# Side-chain preferences of a minibinder against a DUF7684 protein

The target is a DUF7684 domain-containing protein from Oxalobacteraceae, and the sequence used here may represent a single domain of it.

Target sequence: MQAHKAHYLQLRPHDALPDLKHLAPFMAVVVIDDDSDEMWRWDVARWLVDSGCRYMLAWGKECASWNEAVEDAALEAFDYEDVAPEQSVLTTAHEDEDLDEVFWFARHRASHPALRFSTAVILHVAMRGRPDELLAQFADA

The site is largely helical and rich in acidic residues. Target helices supply E38, M39, W42, D43, R46, E68, A69, D72, L75 and E76, while D79 and Y80 lie in a loop. The binder has 72 residues and faces this surface with its first and third helices.

Starting binder: SYAAEIMGRLLGRAQRQVATVLKNYPVSGADRRRFEELLAGMEEAAKSTSPPSVKRFSRYFKETFAIIDRVR

The predicted pose of the binder on its target:
Amino acid sequence: MQAHKAHYLQLRPHDALPDLKHLAPFMAVVVIDDDSDEMWRWDVARWLVDSGCRYMLAWGKECASWNEAVEDAALEAFDYEDVAPEQSVLTTAHEDEDLDEVFWFARHRASHPALRFSTAVILHVAMRGRPDELLAQFADA
Amino acid sequence: SYAAEIMGRLLGRAQRQVATVLKNYPVSGADRRRFEELLAGMEEAAKSTSPPSVKRFSRYFKETFAIIDRVR
Repeated sequence: MQAHKAHYLQLRPHDALPDLKHLAPFMAVVVIDDDSDEMWRWDVARWLVDSGCRYMLAWGKECASWNEAVEDAALEAFDYEDVAPEQSVLTTAHEDEDLDEVFWFARHRASHPALRFSTAVILHVAMRGRPDELLAQFADA
Repeated sequence: SYAAEIMGRLLGRAQRQVATVLKNYPVSGADRRRFEELLAGMEEAAKSTSPPSVKRFSRYFKETFAIIDRVR
């Protein structure tokens, strides 16, 4: 299913993490412009899983570390047990790709075995926001 | 095994974040002792992939992060 409603959220260390449960289940594209500390990544990863993110795509600085954090948070949230398919959390790290390729993948190829996503959340890890640019780039992909 | 690799990775995460918390936040003597017990329990539980050991690991991990979240 193709996500065709995008929300933009800028994330900075020390910002409160808003309640996204009304969007569940959703796909998240984490666009990482800045370095981040491990403790904060872990806070965000747990928050994503608890909020109902069921597919997370990571691009940018340390995207493999963001991918691992979300994968670990999902395993821990479900006590390392097999889960019903609709509870499973998929993660992909997109190294050596352009962001427009990742947005295209999210809209056209990304697939969850049990869920279809109508909502995507662009999570912009950056001290400086770019909401109009990223939303337009996602819409044009 | 995959389960052993996962528990090793998560133990490392707990160890690093406990160390960061002890360095940067006021932590009571009781909580410091509990961190030590929990990390040791996780290390011991991670030596086995049996379901009871994995469940013990998970319980210790959850308590560790509950304390971390409380003291920050």

All structures and binding effects described here are inferred by computation, and none has been observed experimentally. Each variant is made from, and compared with, the best design so far, called the baseline.

## The first helix and the acidic surface

Binder R13, in the first helix, lies against target W42 and forms salt bridges with E38, E68 and D72. By the model's reckoning, the R13Y variant is a far weaker binder than the baseline. The tyrosine contacts target M39, W42 and R46 and hydrogen-bonds to D43 and R46, but these interactions apparently cannot replace the lost charge pairing.

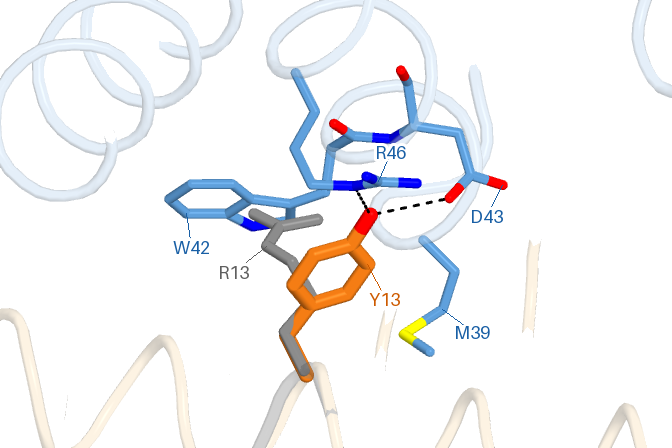
R13Y with the old binder laid onto the new pose, showing the old side chain in gray, the new in orange, and target M39, W42, D43 and R46 in blue. These views use one predicted model apiece and draw its polar contacts as dashes; only those that persist from model to model count as bonds in the text.

The next variant combines R13M with R72M, at the binder's C-terminus, where the arginine touches target M39 and pairs with D43. Predicted affinity following these substitutions turns out much lower. M13 keeps only the contact with target W42, and M72 finds no lasting partner. Removing positive charges opposite an acidic surface is the likely cause, although the cost cannot be divided between the positions.

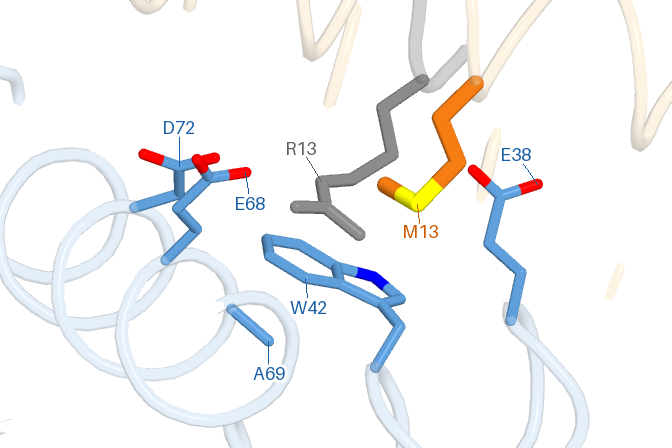
R13M with target E38, W42, E68, A69 and D72.

L10G removes a first-helix side chain that rests on target D72 and Y80, while R13E reverses the charge one turn away. Together they yield a far looser predicted binder, which the model cannot place reliably on the target. Glutamate would be expected to repel the nearby carboxylates, and glycine both gives up packing and tends to destabilize helices.

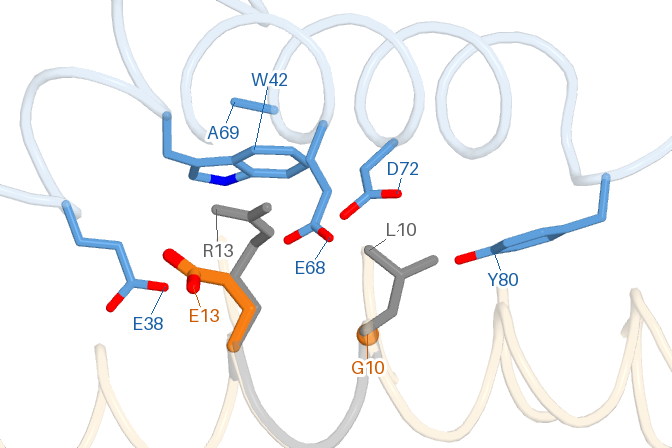
L10G and R13E laid onto the earlier design's pose, with target E38, W42, E68, A69, D72 and Y80.

Further along the helix, R16M replaces an arginine that lies against target E38 and pairs with its charge. In summary, the prediction is a large setback. Methionine makes no persistent contact, and binder R9 and R13 lose their salt bridges to target E71 and E68, respectively. R16 may therefore help to position the helix as a whole.

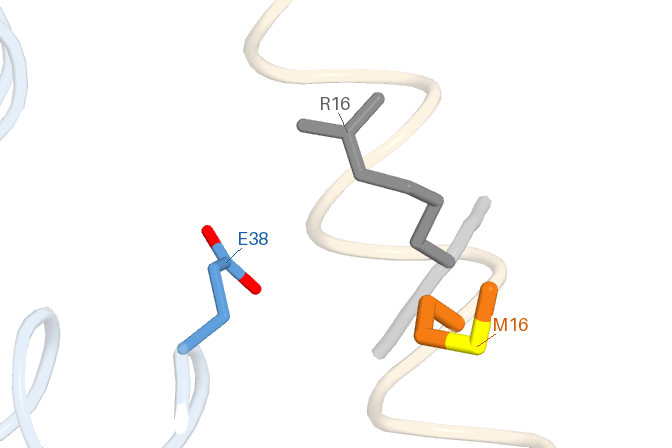
R16M with target E38.

Near the start of the helix, binder I6 sits against target L75 and Y80. It would seem that I6W leaves predicted affinity about where it was. Tryptophan retains L75 but not Y80, and its extra bulk brings no evident benefit. The starting design remains the baseline.

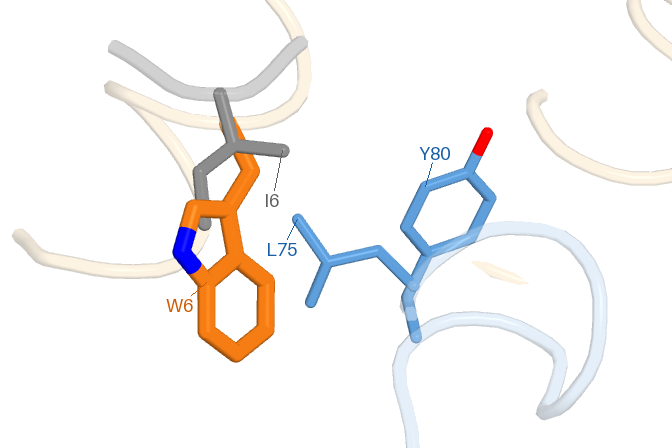
I6W with target L75 and Y80.

## Around target Y80

L10Q and S58F together alter both helices. Binder L10 touches target D72 and Y80, while S58, in the third helix, touches Y80 and hydrogen-bonds to D79. The model rates this variant a stronger binder, and it becomes the baseline. Q10 stays against D72 and hydrogen-bonds to Y80, and F58 brings a ring against that same tyrosine. Either substitution could account for the gain, which comes even though binder R9 loses its salt bridge to target E71 and R13 loses those to E38 and E68.

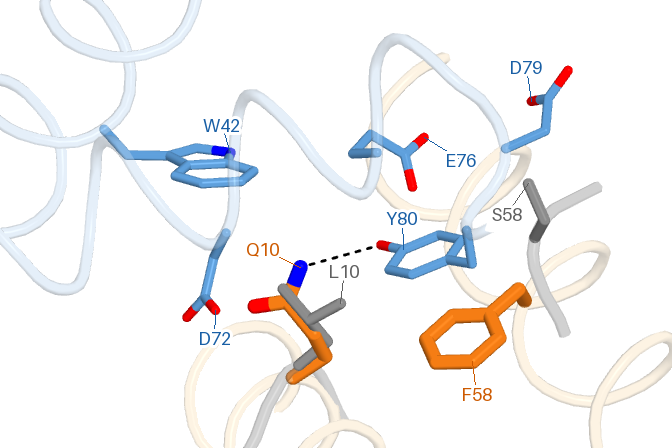
L10Q and S58F with target W42, D72, E76, D79 and Y80.

F58W enlarges the binder ring that now meets target Y80. Computed affinity turns out lower. Tryptophan still reaches Y80, but the salt bridge from binder K62 to target E76 disappears, suggesting that the larger ring disturbs the seating of the third helix.

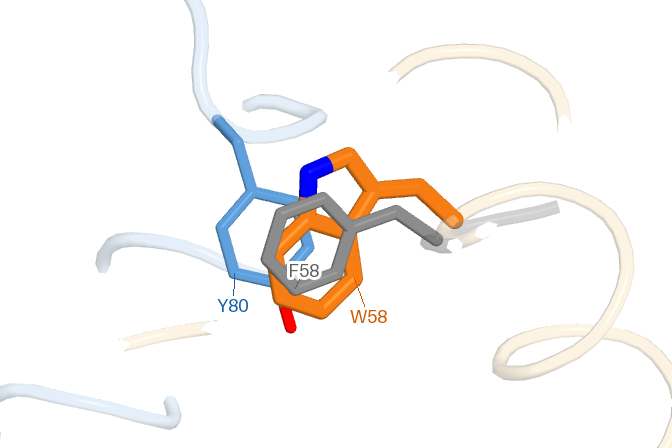
F58W with target Y80.

Q10H places an imidazole where the binder's glutamine meets target D72 and Y80. The substitution yields a looser binder in the model. Histidine preserves the hydrogen bond to Y80, so that bond alone appears insufficient. Binder I6 loses Y80, and F61 and K62 lose interactions with target E76, perhaps because a rigid ring fits less easily here.

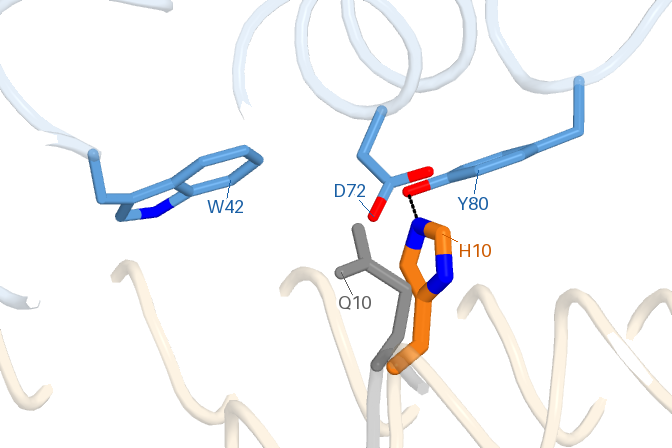
Q10H with target W42, D72 and Y80.

## The C-terminus and the region around target D72

R72F replaces the binder's terminal arginine, which touches target M39 and pairs with D43, but also lies near the like charge of R46. The computed result is a large setback, with no dependable binding arrangement. No new contacts can be read from it, but the D43 salt bridge plausibly outweighs any repulsion from R46.

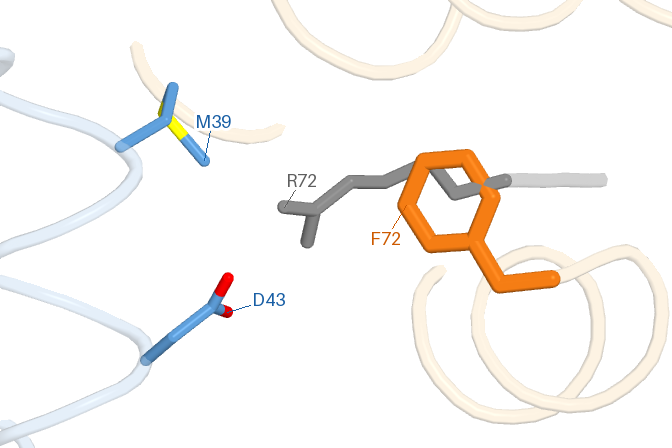
R72F with target M39 and D43.

Q10F exchanges the binder amide beside target D72 and Y80 for a nonpolar ring. This would seem to leave modelled affinity lower. Phenylalanine contacts D72 and L75 but cannot hydrogen-bond to Y80, and binder K62 again loses its bridge to target E76. Added hydrophobic surface appears to be poor compensation.

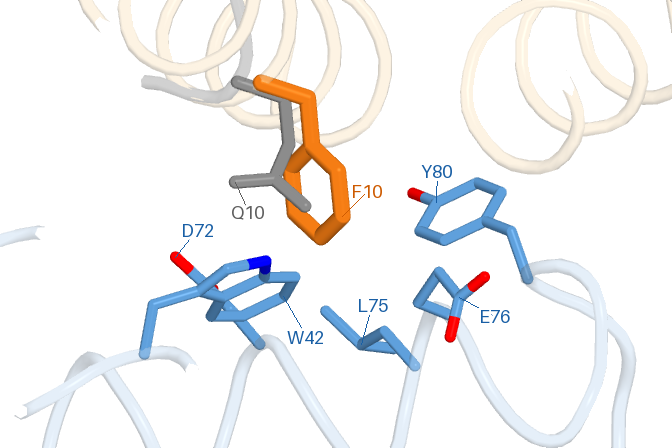
Q10F with target W42, D72, L75, E76 and Y80.

R13Y recurs on the current baseline, where the arginine lies on target W42 and pairs only with D72. By the model's reckoning, this variant is a far weaker binder. Tyrosine contacts W42 and E38 and hydrogen-bonds to the E38 backbone, while binder Q10 loses its bond to target Y80. Its partners differ between the two backgrounds, which points to the missing charge as the shared problem.

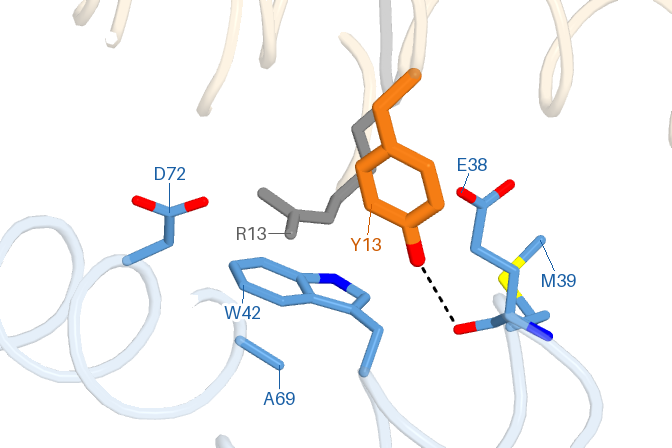
R13Y with target E38, M39, W42, A69 and D72.

Binder R9, in the first helix, runs along target E68 and forms salt bridges with E68 and D72. Predicted affinity following R9H turns out much lower. Histidine still touches E68 but makes neither bridge, probably because it is shorter and mostly uncharged at neutral pH.

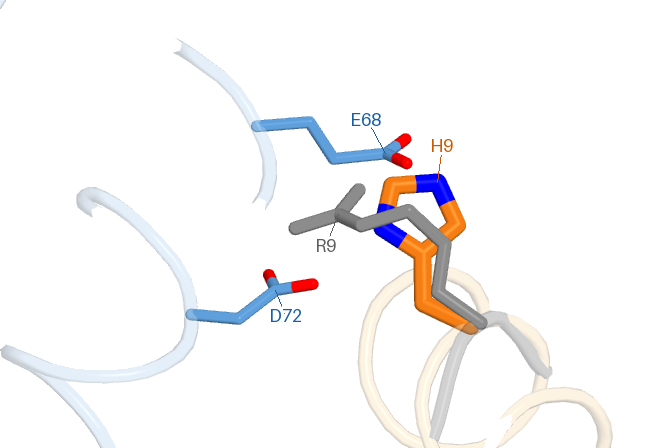
R9H with target E68 and D72.

Q10F with F58Y changes both the binder's hydrogen-bonding partner for target Y80 and a ring resting against it. The pair yields a looser predicted binder. F10 contacts target D72, L75 and Y80, and Y58 stays on Y80, but the hydrogen bond is gone and binder F61 and K62 lose interactions with target E76. Since Q10F is unfavorable alone, the tyrosine need not be to blame.

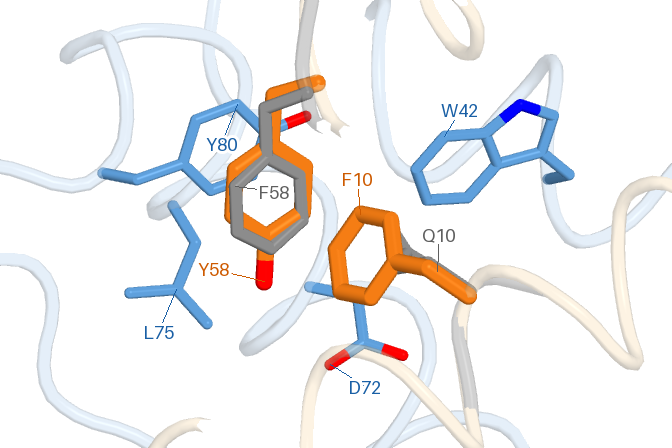
Q10F and F58Y with target W42, D72, L75 and Y80.

Q10L with F58W alters the same partners of target Y80, restoring the original leucine at position 10. The prediction amounts to a setback. L10 touches target D72, W58 spans L75 and Y80, and binder R13 regains its bridges to E38 and E68. These gains seem not to offset losing the Y80 hydrogen bond and the bridge from binder K62 to target E76.

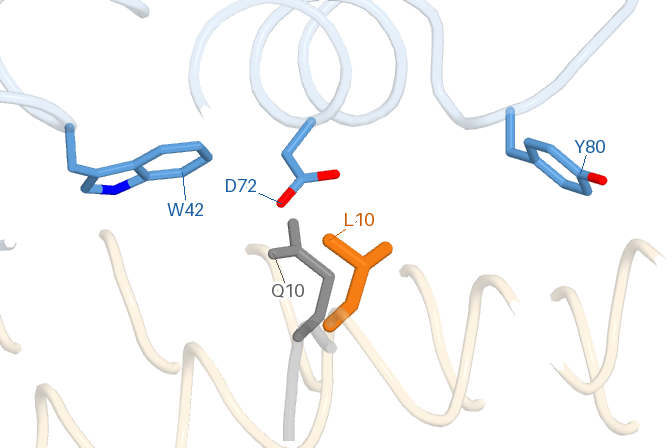
Q10L with target W42, D72 and Y80.

## Target W42 and the neighboring charges

Q17F replaces a first-helix glutamine that, in this baseline, touches only target M39. It would seem to leave predicted affinity higher, and the substitution is carried forward. The ring lies across target E38, M39 and W42, where it probably buries the methionine and tryptophan surfaces better than a polar amide can.

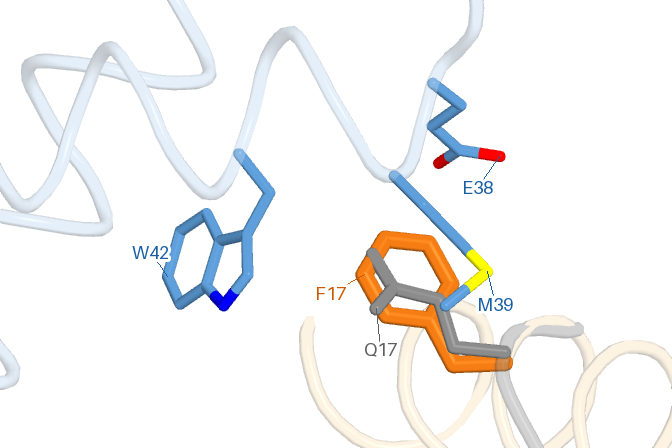
Q17F with target E38, M39 and W42.

R9K keeps the charge of a binder residue that now lies along target E68 and pairs with D72. The model judges this variant a weaker binder than the baseline. Lysine forms salt bridges with E68 and D72 but loses the close packing against E68. Taken with R9H, this suggests that the position benefits from both charge and the long, flat-ended shape of arginine.

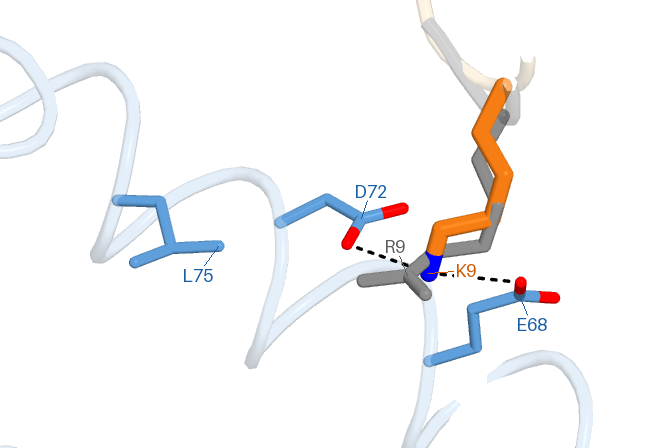
R9K with target E68, D72 and L75.

R13M, this time alone, replaces the binder arginine that meets target W42 and D72. Modelled affinity turns out lower. Methionine maintains the W42 contact but cannot pair with D72, and binder I6, F61 and K62 also lose interactions. Nonpolar packing thus appears to be only part of the role of position 13.

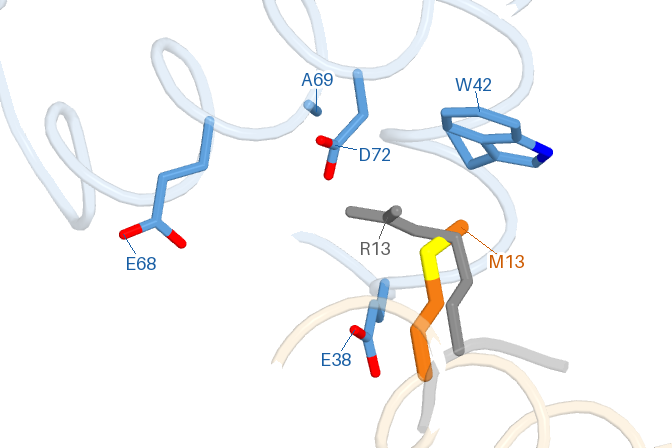
R13M with target E38, W42, E68, A69 and D72.

In the third helix, binder F65 rests on target W42. F65M, applied to this binder, yields a tighter predicted complex and enters the baseline. Methionine has the same partner, so the contacts do not explain the gain, although a flexible chain may fit the indole more comfortably.

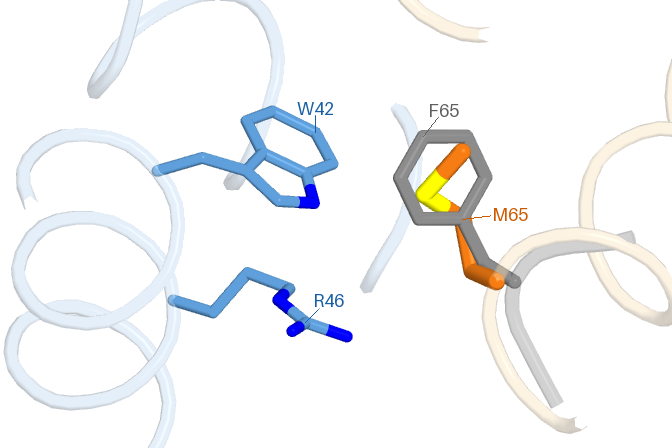
F65M with target W42 and R46.

R13K shortens the binder side chain that lies against target W42 and D72 and pairs with the latter. In summary, the predicted change is neutral, and arginine is retained. Lysine preserves both the W42 contact and the D72 salt bridge, supporting the inference that this position needs a positive charge on an aliphatic stem.

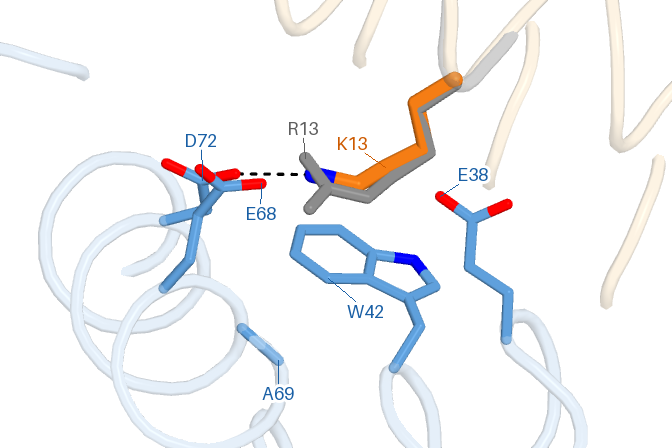
R13K with target E38, W42, E68, A69 and D72.

## The interface as a whole

The best design carries L10Q, Q17F, S58F and F65M. It is predicted to bind far better than the starting design, and its interface is modelled with confidence.

Final binder: SYAAEIMGRQLGRAQRFVATVLKNYPVSGADRRRFEELLAGMEEAAKSTSPPSVKRFFRYFKETMAIIDRVR

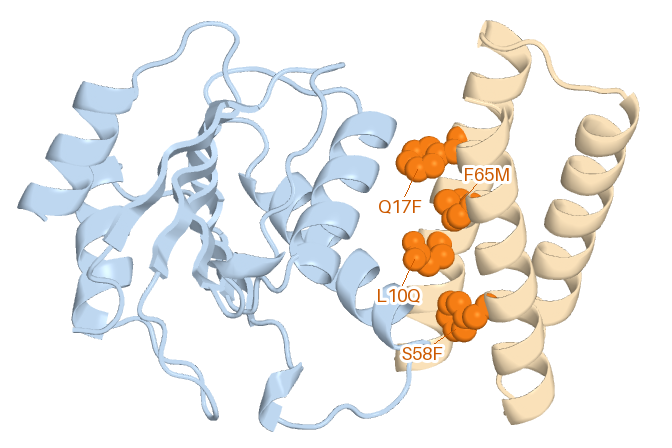
The final complex, with the target pale blue, the binder pale orange, and side chains that differ from the start as orange spheres.

The predictions favor a row of positive charges along the binder's first helix: arginine at 9 for target E68 and D72, arginine or lysine at 13 for W42 and D72, and arginine at 16 for E38. They also favor keeping the terminal R72 opposite target D43. Binder K62 is never substituted, but its bridge to target E76 is lost in many variants predicted to be weaker and seems worth preserving.

Among these charges, the target's exposed nonpolar residues call for well-fitted partners. Target M39 and W42 are best served by phenylalanine at binder position 17 and methionine at 65, and target Y80 by glutamine at 10 together with phenylalanine at 58. Position 6 tolerates either isoleucine or tryptophan. The predictions argue against rings at 10, tryptophan at 58 and, above all, removing positive charge from positions 9, 13, 16 or 72.